# Mutating a minibinder against a Victivallales carbohydrate-binding domain-containing protein

Target, a carbohydrate-binding domain-containing protein from Victivallales: MCYIVNRAAQPPDLAGGFDSPGWSAAPAMPIACVRPEGSDHVPEAALKLQYDATGIYGLFQVRDRYVRCVATRWNDPVCCDSCVEFFVQPAGGTGYNNFEINACGTMLAMHVDNSRRDQRGLARARFLTEQEREGIRVFHTMPDSLPEELPGPVEYRVGFFLPFSLFRRTNHAPVPVKGTVWHANAYKCGDQTSHPHWLSWRPVSRLNFHLPDCFGQLIFD

Starting binder: RKLSPEEVRQIVAFFLHFFSLRDLLFAMKAKILAETSDPEEVRKRFRELWDQVKEELAKMYEEE

Co-folded model of the target and the binder:
């Protein structure tokens, strides 16, 4: 299964909705494959992606309940919260990156070199440096944090921009052009909410999001 | 009770090899809940342990 990443003629407004002029023509990527380990709460989630010469624009839209936002600092364990995730392996580069954002806009960003193992046989993973994160933008409709879990229902959006310079610095990947194919997955989770759940765009073979063999294709148009 | 840097590193390596960081986070929460039920203390200890995990993960990467 693949997703076509439309080229944006103008930078889309990260604060826009799925039906706004900047986003309405982008196809929706449903995040609807459900891991059976979850509760009976299955939120509705989707992602839209676009790109231009400078980077990738993303917009998550979620209809949720039991919304948790405890993490407030870069690289806090946001997957414990109501969280949306974009894992991406750029063509022509090394490894993949995971970008995870809780409903309240706190981000975790890592690089995983899945082509090599260390002397102990472990995949190599690290957090992005401050220089590598430079230029990332995040938009969120929820407050910066929540003092307690919200029973909902709640509809919220999380927008992001990832500059291609990030992928050059971190993955040594060239800027994609029309026809370039990257590999990716997208997720929605809530590990420590009162109603845990794990959803993905492409199915995962076990309860683990770090499965690049399960990634789908992003085709740059 | 309180884990040394080497113990944290061994736990991180174990979970990365056999399971996942997600499984580690779940195990951390369960360990803390076995010791306290105070929600503020649970959040404090969870954050502290995660900071240790982040530190050891960074060191393991640099040793390559």
């Amino acid at each position: 299964m693949c997703y076509i990443v439309n080229r944006a003629a103008q930078p889309p407004d990260l604060a826009g909705g799925f039906d706004s002029p900047g986003w309405s023509a982008a196809p929706a990527m449903p995040i609807a494959c459900v891991r059976p380990e979850g509760s009976d709460h299955v939120p509705e989630a989707a992602l839209k992606l676009q790109y231009d010469a400078t980077g990738i624009y993303g917009l998550f839209q979620v209809r949720d309940r039991y919304v948790r936002c405890v993490a407030t600092r870069w690289n806090d364990p946001v997957c414990c919260d109501s969280c949306v995730e974009f894992f991406v392996q750029p063509a022509g580069g090394t490894g993949y990156n995971n970008f995870e954002i809780n409903a309240c806009g706190t981000m975790l960003a890592m690089h995983v070199d899945n082509s090599r193992r260390d002397q102990r046989g472990l995949a190599r993973a690290r957090f992005l440096t401050e220089q590598e994160r430079e230029g990332i933008r995040v938009f969120h409709t929820m407050p910066d944090s929540l003092p307690e879990e919200l029973p909902g229902p709640v509809e919220y959006r999380v927008g992001f921009f990832l500059p291609f310079s990030l992928f050059r610095r971190t993955n040594h990947a060239p800027v994609p052009v029309k026809g370039t194919v990257w590999h990716a997955n997208a997720y929605k989770c809530g590990d420590q909410t009162s109603h845990p759940h794990w959803l993905s765009w492409r199915p995962v073979s076990r309860l683990n999001f770090h499965l690049p063999d399960c990634f789908g294709q992003l085709i740059f148009d | 009770r309180k884990l040394s840097p080497e113990e944290v590193r061994q736990i991180v390596a174990f979970f990365l090899h056999f399971f996942s960081l997600r499984d580690l986070l779940f195990a951390m929460k369960a360990k803390i809940l076995a010791e306290t039920s105070d929600p503020e203390e649970v959040r404090k200890r969870f954050r502290e342990l995660w900071d240790q995990v982040k530190e050891e993960l960074a060191k393991m990467y640099e040793e390559e």

All structures and outcomes described here were computed, and none was measured in an experiment.

## 1. Y61M

Y61M, in the binder's third helix, was predicted to destabilize the complex greatly and was not kept. Tyrosine had lain against R124, A125 and R126 on a target strand, with its backbone hydrogen-bonded to R124. Methionine touched the same residues but lost that bond. A flexible chain may have held this end of the helix in place less well than a flat, rigid ring.

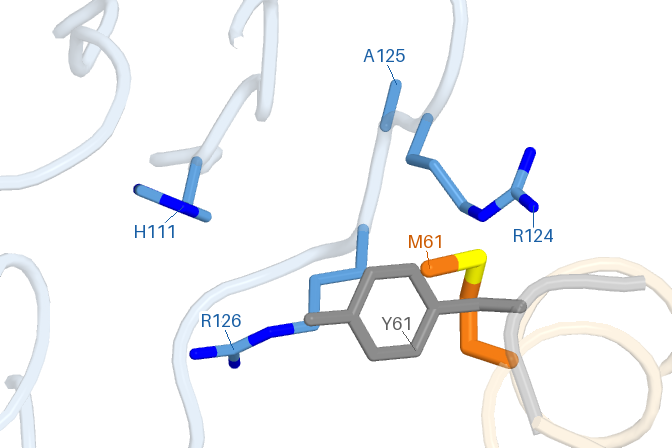
Y61M beside target residues R124, A125 and R126, with the old side chain in gray, the new one in orange and the target's residues in blue. Dashes in these pictures mark polar contacts in a single prediction; the discussion ignores those that don't recur across predictions.

## 2. M60D

At the neighboring position in helix 3, M60D ranked far below the parent sequence and was discarded. Methionine had only grazed the target's R120, and aspartate only grazed R124, while binder H17 gained contact with R120. Such small shifts did not explain the loss. Aspartate's poor helix-forming tendency may have contributed.

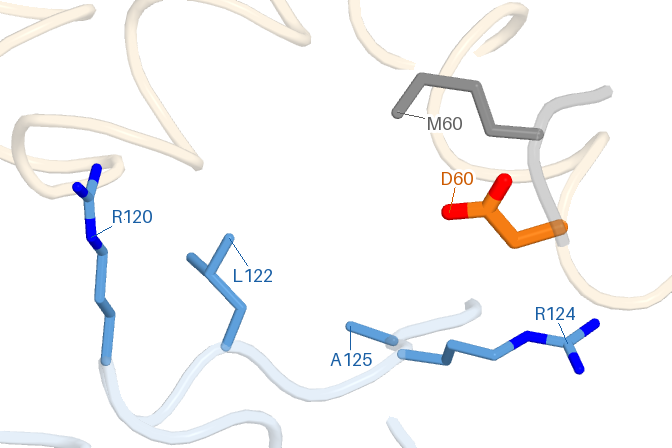
M60D with target residues R120, L122, R124 and A125.

## 3. Y61F

Y61F made the binder less likely to bind, by the model, so tyrosine stayed. Phenylalanine retained contact with target R124 but lost A125, R126 and the backbone hydrogen bond. The penalty was smaller than for methionine, which suggested that an aromatic ring supplied part of what this position needed and the hydroxyl helped to seat it.

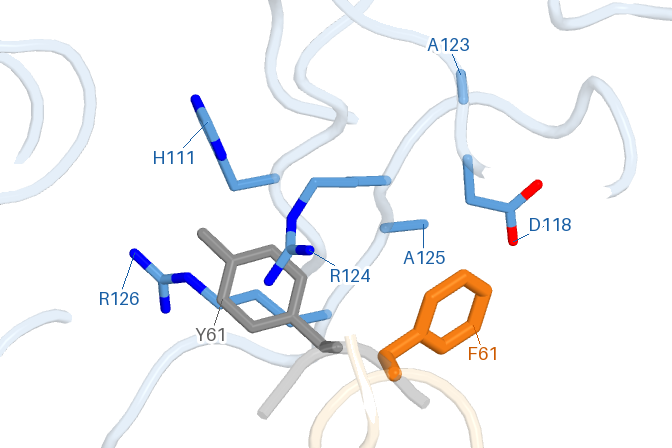
Y61F with target residues R124, A125 and R126.

## 4. L57Q

The helix 3 mutation L57Q ranked lower than the parent sequence and was dropped. Leucine had rested against the target's F127. Glutamine gave up that contact and hydrogen-bonded to the backbone of target A125, while binder W50 came into contact with F127. The new bond apparently did not repay the loss of a nonpolar partner for the ring, perhaps because an amide must shed water to enter an interface.

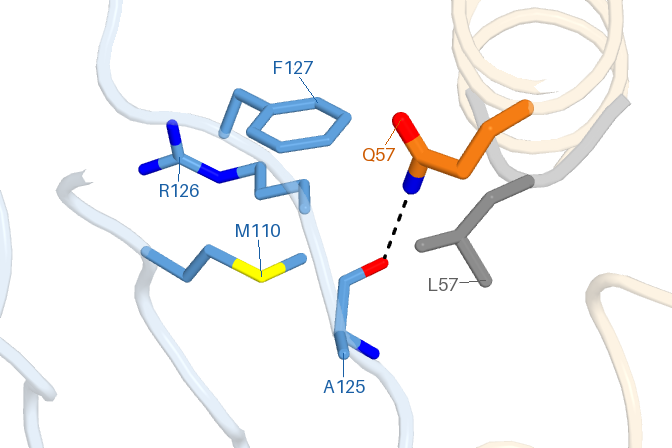
L57Q with target residues A125, R126 and F127.

## 5. R22K

R22K, in helix 2, was predicted to destabilize the complex and was not adopted. Like arginine, lysine formed a salt bridge with target D191 and touched W198, L207 and F209, although it packed less closely with D191. Nearby, binder S20 gained contact with target N208, but binder L25 lost target P77 and C80. Charge alone was evidently insufficient, and arginine's broad guanidinium group may have positioned the helix better.

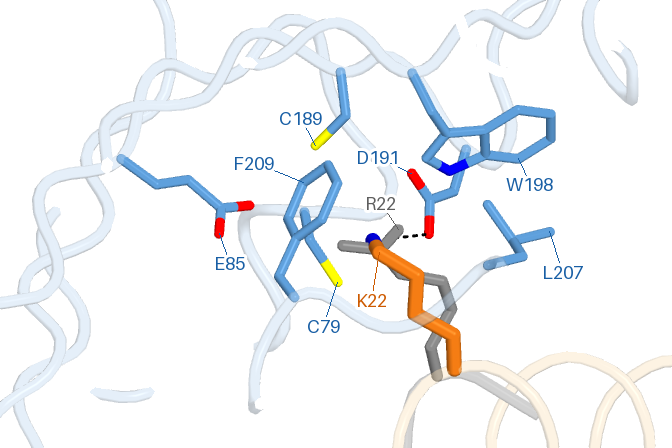
R22K with target residues D191, W198, L207 and F209.

## 6. W50M

With W50M in helix 3, the model found the binder far less likely to bind, and the variant was rejected. Tryptophan had covered target P77 and hydrogen-bonded to the backbone of N75. The variant could not be placed reliably on the target, so its contacts were unknown. Methionine has neither a broad ring to stack on proline nor an NH group in its side chain, and either loss could have mattered.

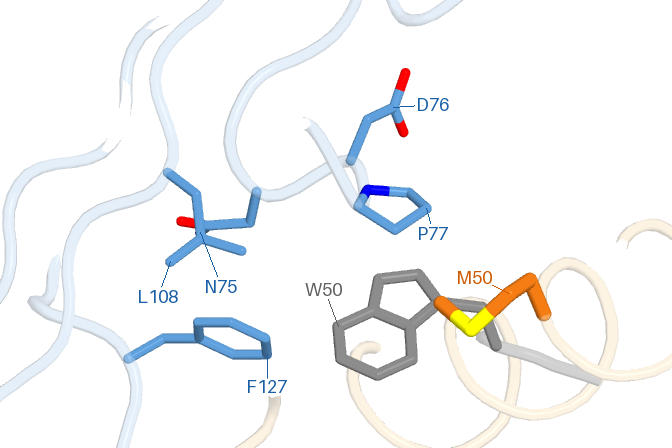
W50M with target residues N75, D76, P77 and F127.

## 7. F19I

F19I, in the loop between helices 1 and 2, was predicted to stabilize the complex greatly, and this variant became the parent sequence. Phenylalanine had made no consistent contact with the target. Isoleucine nestled against target V112, A123 and H210, and its backbone hydrogen-bonded to N208.

The changes spread into helix 1, where binder A13 reached target L122, and binder L16 gained contact with A125 and a hydrogen bond between its own backbone and that of A123. Binder K29 lost its hydrogen bond to target Q192 but also moved away from the like charge of R68. A compact, branched side chain probably fitted where the ring could not, letting this part of the binder settle closer.

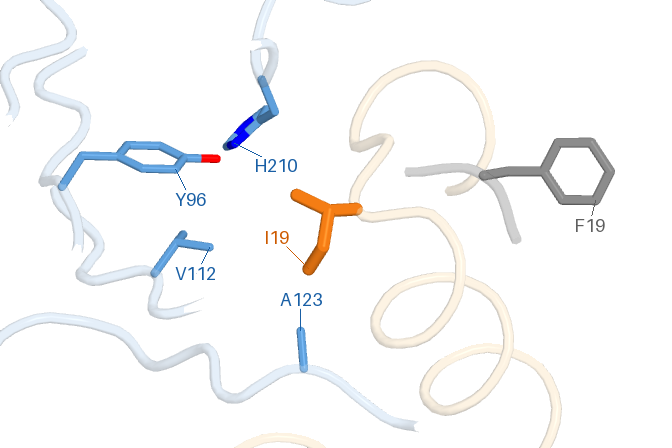
F19I with target residues Y96, V112, A123 and H210, the old binder being laid onto the new pose.

## 8. I19A

Trimming the same loop residue with I19A lowered the ranking, so isoleucine was retained. Alanine preserved the backbone hydrogen bond to target N208 but no longer reached V112, A123 or H210. Binder L21 also lost target C79, and binder R43 drew near the like-charged target R68. Together, the three residues tried here pointed to a site that needed filling with a nonpolar side chain of moderate size.

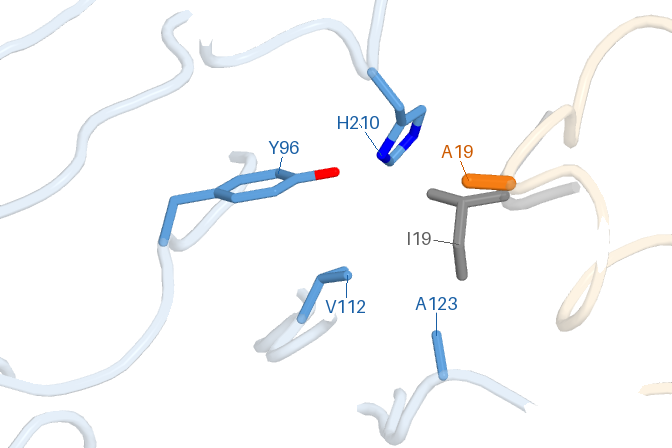
I19A with target residues Y96, V112, A123 and H210.

## 9. H17Q

H17Q, in helix 1, left the ranking about the same, and the parent sequence stood. Histidine and glutamine both hydrogen-bonded to target R117 through their backbone. That bond did not require a particular side chain, which probably explained the tolerance.

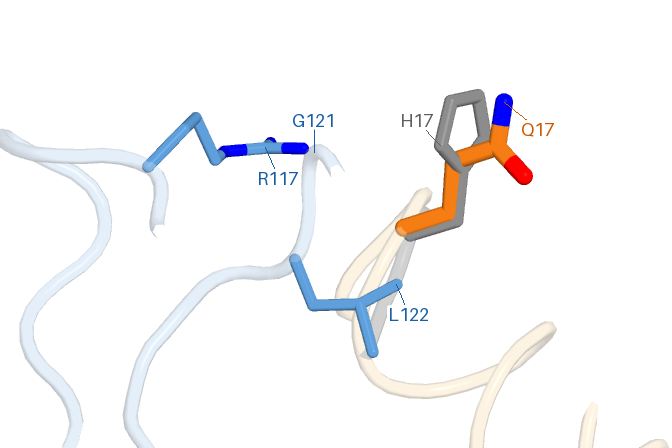
H17Q with target residues R117, G121 and L122.

## 10. R47Y

By the model, R47Y in helix 3 made the binder more likely to bind, and it joined F19I in the parent sequence. Arginine had formed a salt bridge with target D76 but also pressed against the positively charged R73. Tyrosine spread across V70, A71, D76 and P77 in the same target loop and hydrogen-bonded to the backbone of A71. Binder R43 gained contact with target V70, although it also approached the like-charged R68. Broader packing and relief from repulsion by R73 appeared to outweigh the lost salt bridge.

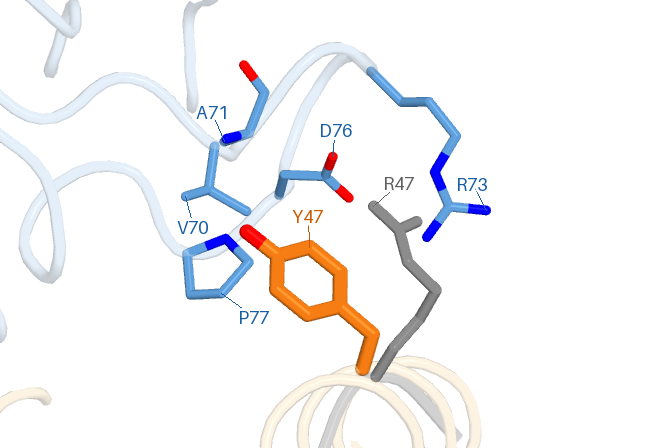
R47Y with target residues V70, A71, R73, D76 and P77.

## 11. F46I

Next door in helix 3, F46I was predicted to destabilize the complex and was set aside. Phenylalanine had leaned on target P77 and C80, whereas isoleucine made no lasting contact. Binder K29 regained its hydrogen bond to target Q192, but that did not rescue the variant. The exchange that had helped at position 19 probably left the side chain too short here.

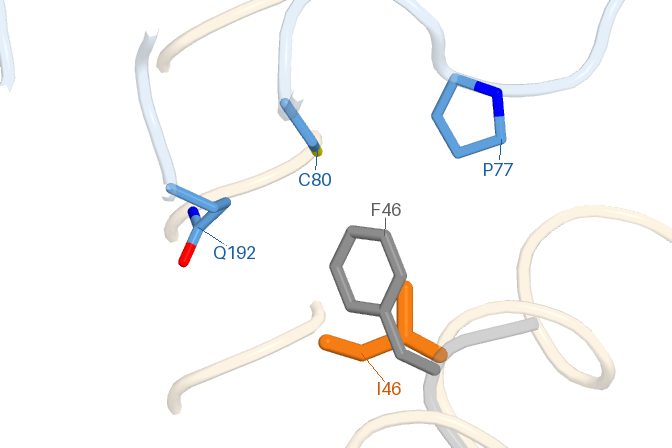
F46I with target residues P77, C80 and Q192.

## 12. S4T

S4T, in the loop at the binder's N-terminus, had essentially no effect on the ranking and was not carried forward. Neither serine nor threonine engaged the target, so the extra methyl group had nothing to gain at the interface.

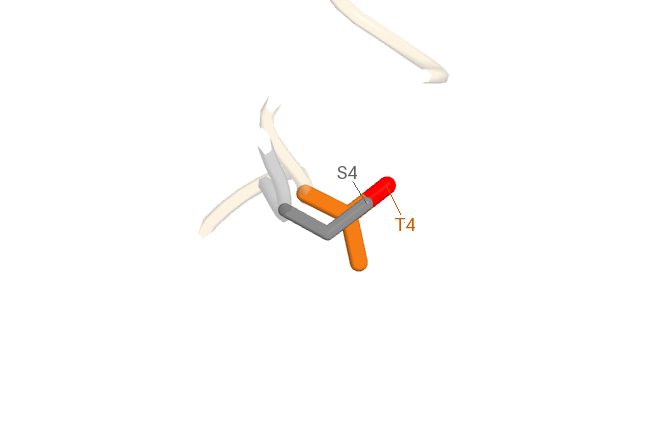
S4T, with no target residue close enough to be drawn.

## 13. E56Q

The E56Q variant was about as likely to bind as the parent sequence, by the model, and did not replace it. This helix 3 position made no persistent target contact with either side chain, so its negative charge seemed dispensable.

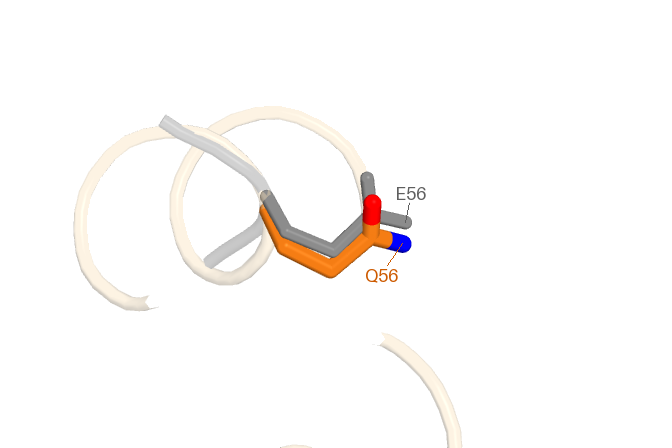
E56Q, with no target residue close enough to be drawn.

## 14. H17R

H17R left the predicted stability of the complex essentially unchanged, and histidine remained in helix 1. Arginine kept the backbone hydrogen bond to target R117 and added contact with L122, without evident benefit. As with glutamine, the position seemed to contribute mainly through its backbone.

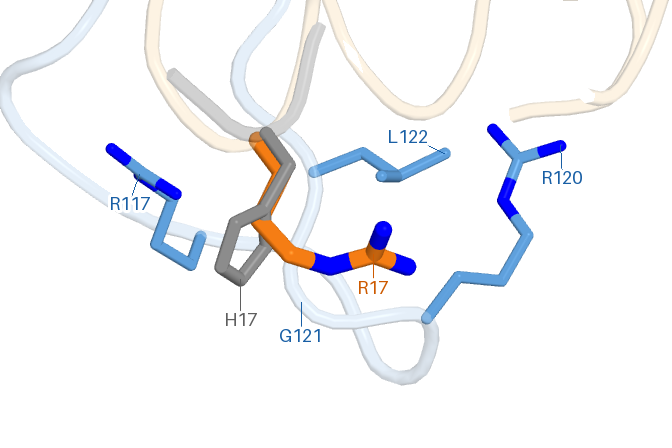
H17R with target residues R117, R120, G121 and L122.

## 15. E64Q

At the binder's C-terminus, E64Q ranked level with the parent sequence and was not kept. Glutamate had touched target R124 and the like-charged D118. Glutamine removed that repulsion and hydrogen-bonded to D118, to the backbone of A123 and, through its own backbone, to R124. However, binder M60 and Y61 lost their backbone hydrogen bonds to target R120 and R124, respectively. The gains and losses may have cancelled.

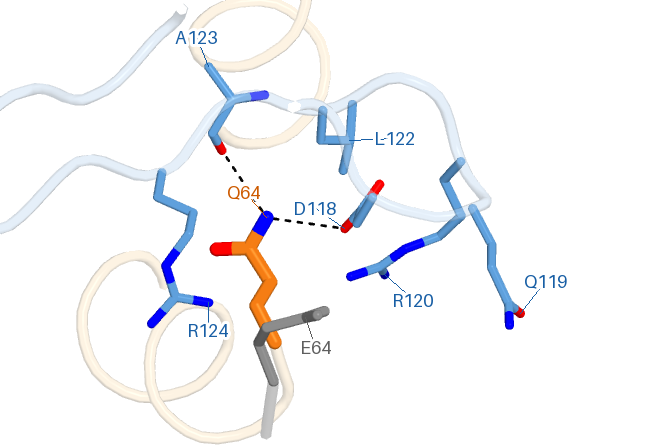
E64Q with target residues D118, R120, A123 and R124.

## 16. L21R

L21R, in helix 2, was predicted neither to stabilize nor to destabilize the complex appreciably, so leucine stayed. Arginine maintained leucine's contact with target C79 and added a salt bridge to E100. The cost of stripping water from both charges and restraining a long side chain may have offset their attraction.

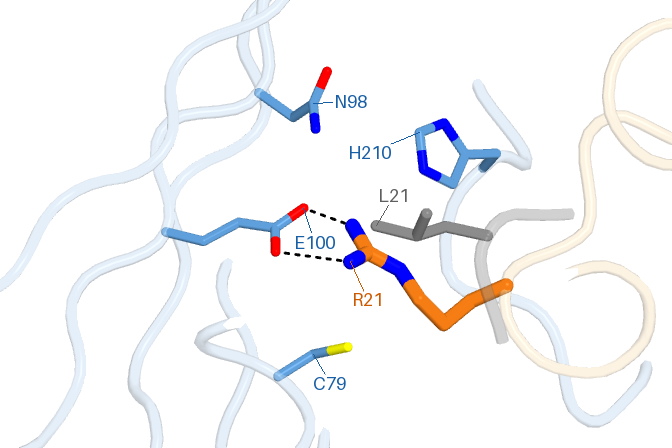
L21R with target residues C79, N98, E100 and H210.

## 17. K54Q

With K54Q in helix 3 the ranking hardly moved, and the parent sequence was retained. Lysine had touched target N75 and F127 while lying near the like-charged R73. Glutamine escaped the repulsion but kept only F127, and binder Y47 lost its hydrogen bond to the backbone of target A71. Either these changes balanced or none mattered much alone.

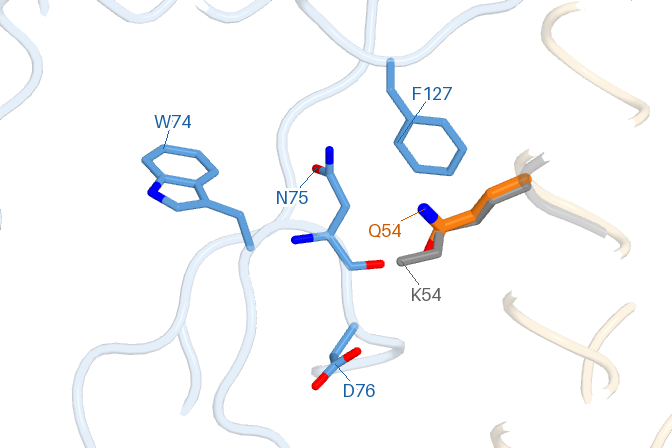
K54Q with target residues N75, D76 and F127.

## The resulting design

The best design carried F19I and R47Y. It ranked far above the starting binder, and its interface was predicted with confidence.

Final binder: RKLSPEEVRQIVAFFLHFISLRDLLFAMKAKILAETSDPEEVRKRFYELWDQVKEELAKMYEEE

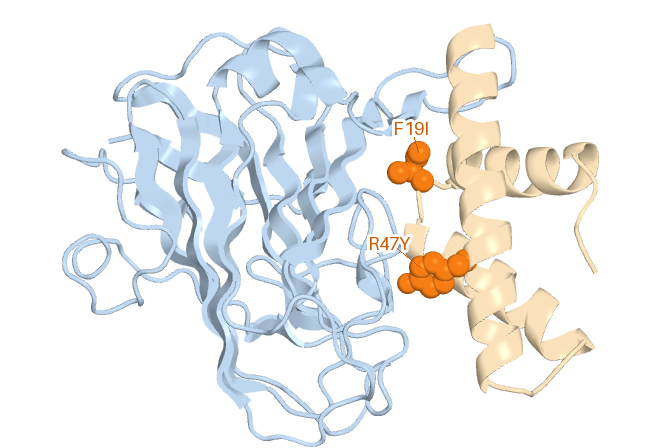
The whole final complex, with the target in pale blue, the binder in pale orange and the side chains that differ from the start as orange spheres.

## What the predictions favored

On the target loop containing P77, the predictions favored a cluster of aromatic binder residues: F46 against P77 and C80, Y47 across V70, A71, D76 and P77, and W50 over P77 with a hydrogen bond to the N75 backbone. Along the target strand from R124 to F127, they favored nonpolar L57 against F127 and tyrosine at position 61, which in the final design also hydrogen-bonded to R126. Binder position 19 called for a medium-sized, branched hydrophobic side chain to meet target V112, A123 and H210. At position 22, beside target W198 and L207, arginine was preferred to lysine.

The changes to avoid, by these predictions, were replacing the aromatic rings at binder positions 46, 50 and 61 with non-aromatic chains, removing the hydroxyl at 61, and placing glutamine at 57 or aspartate at 60. Position 19 fared worse with either a bulky ring or a lone methyl group, and position 47 with arginine next to target R73. Positions 4, 17, 21, 54, 56 and 64 tolerated the mutations tried. Overall, this target rewarded side chains whose shape matched its surface, while an added salt bridge or hydrogen bond alone brought no predicted gain.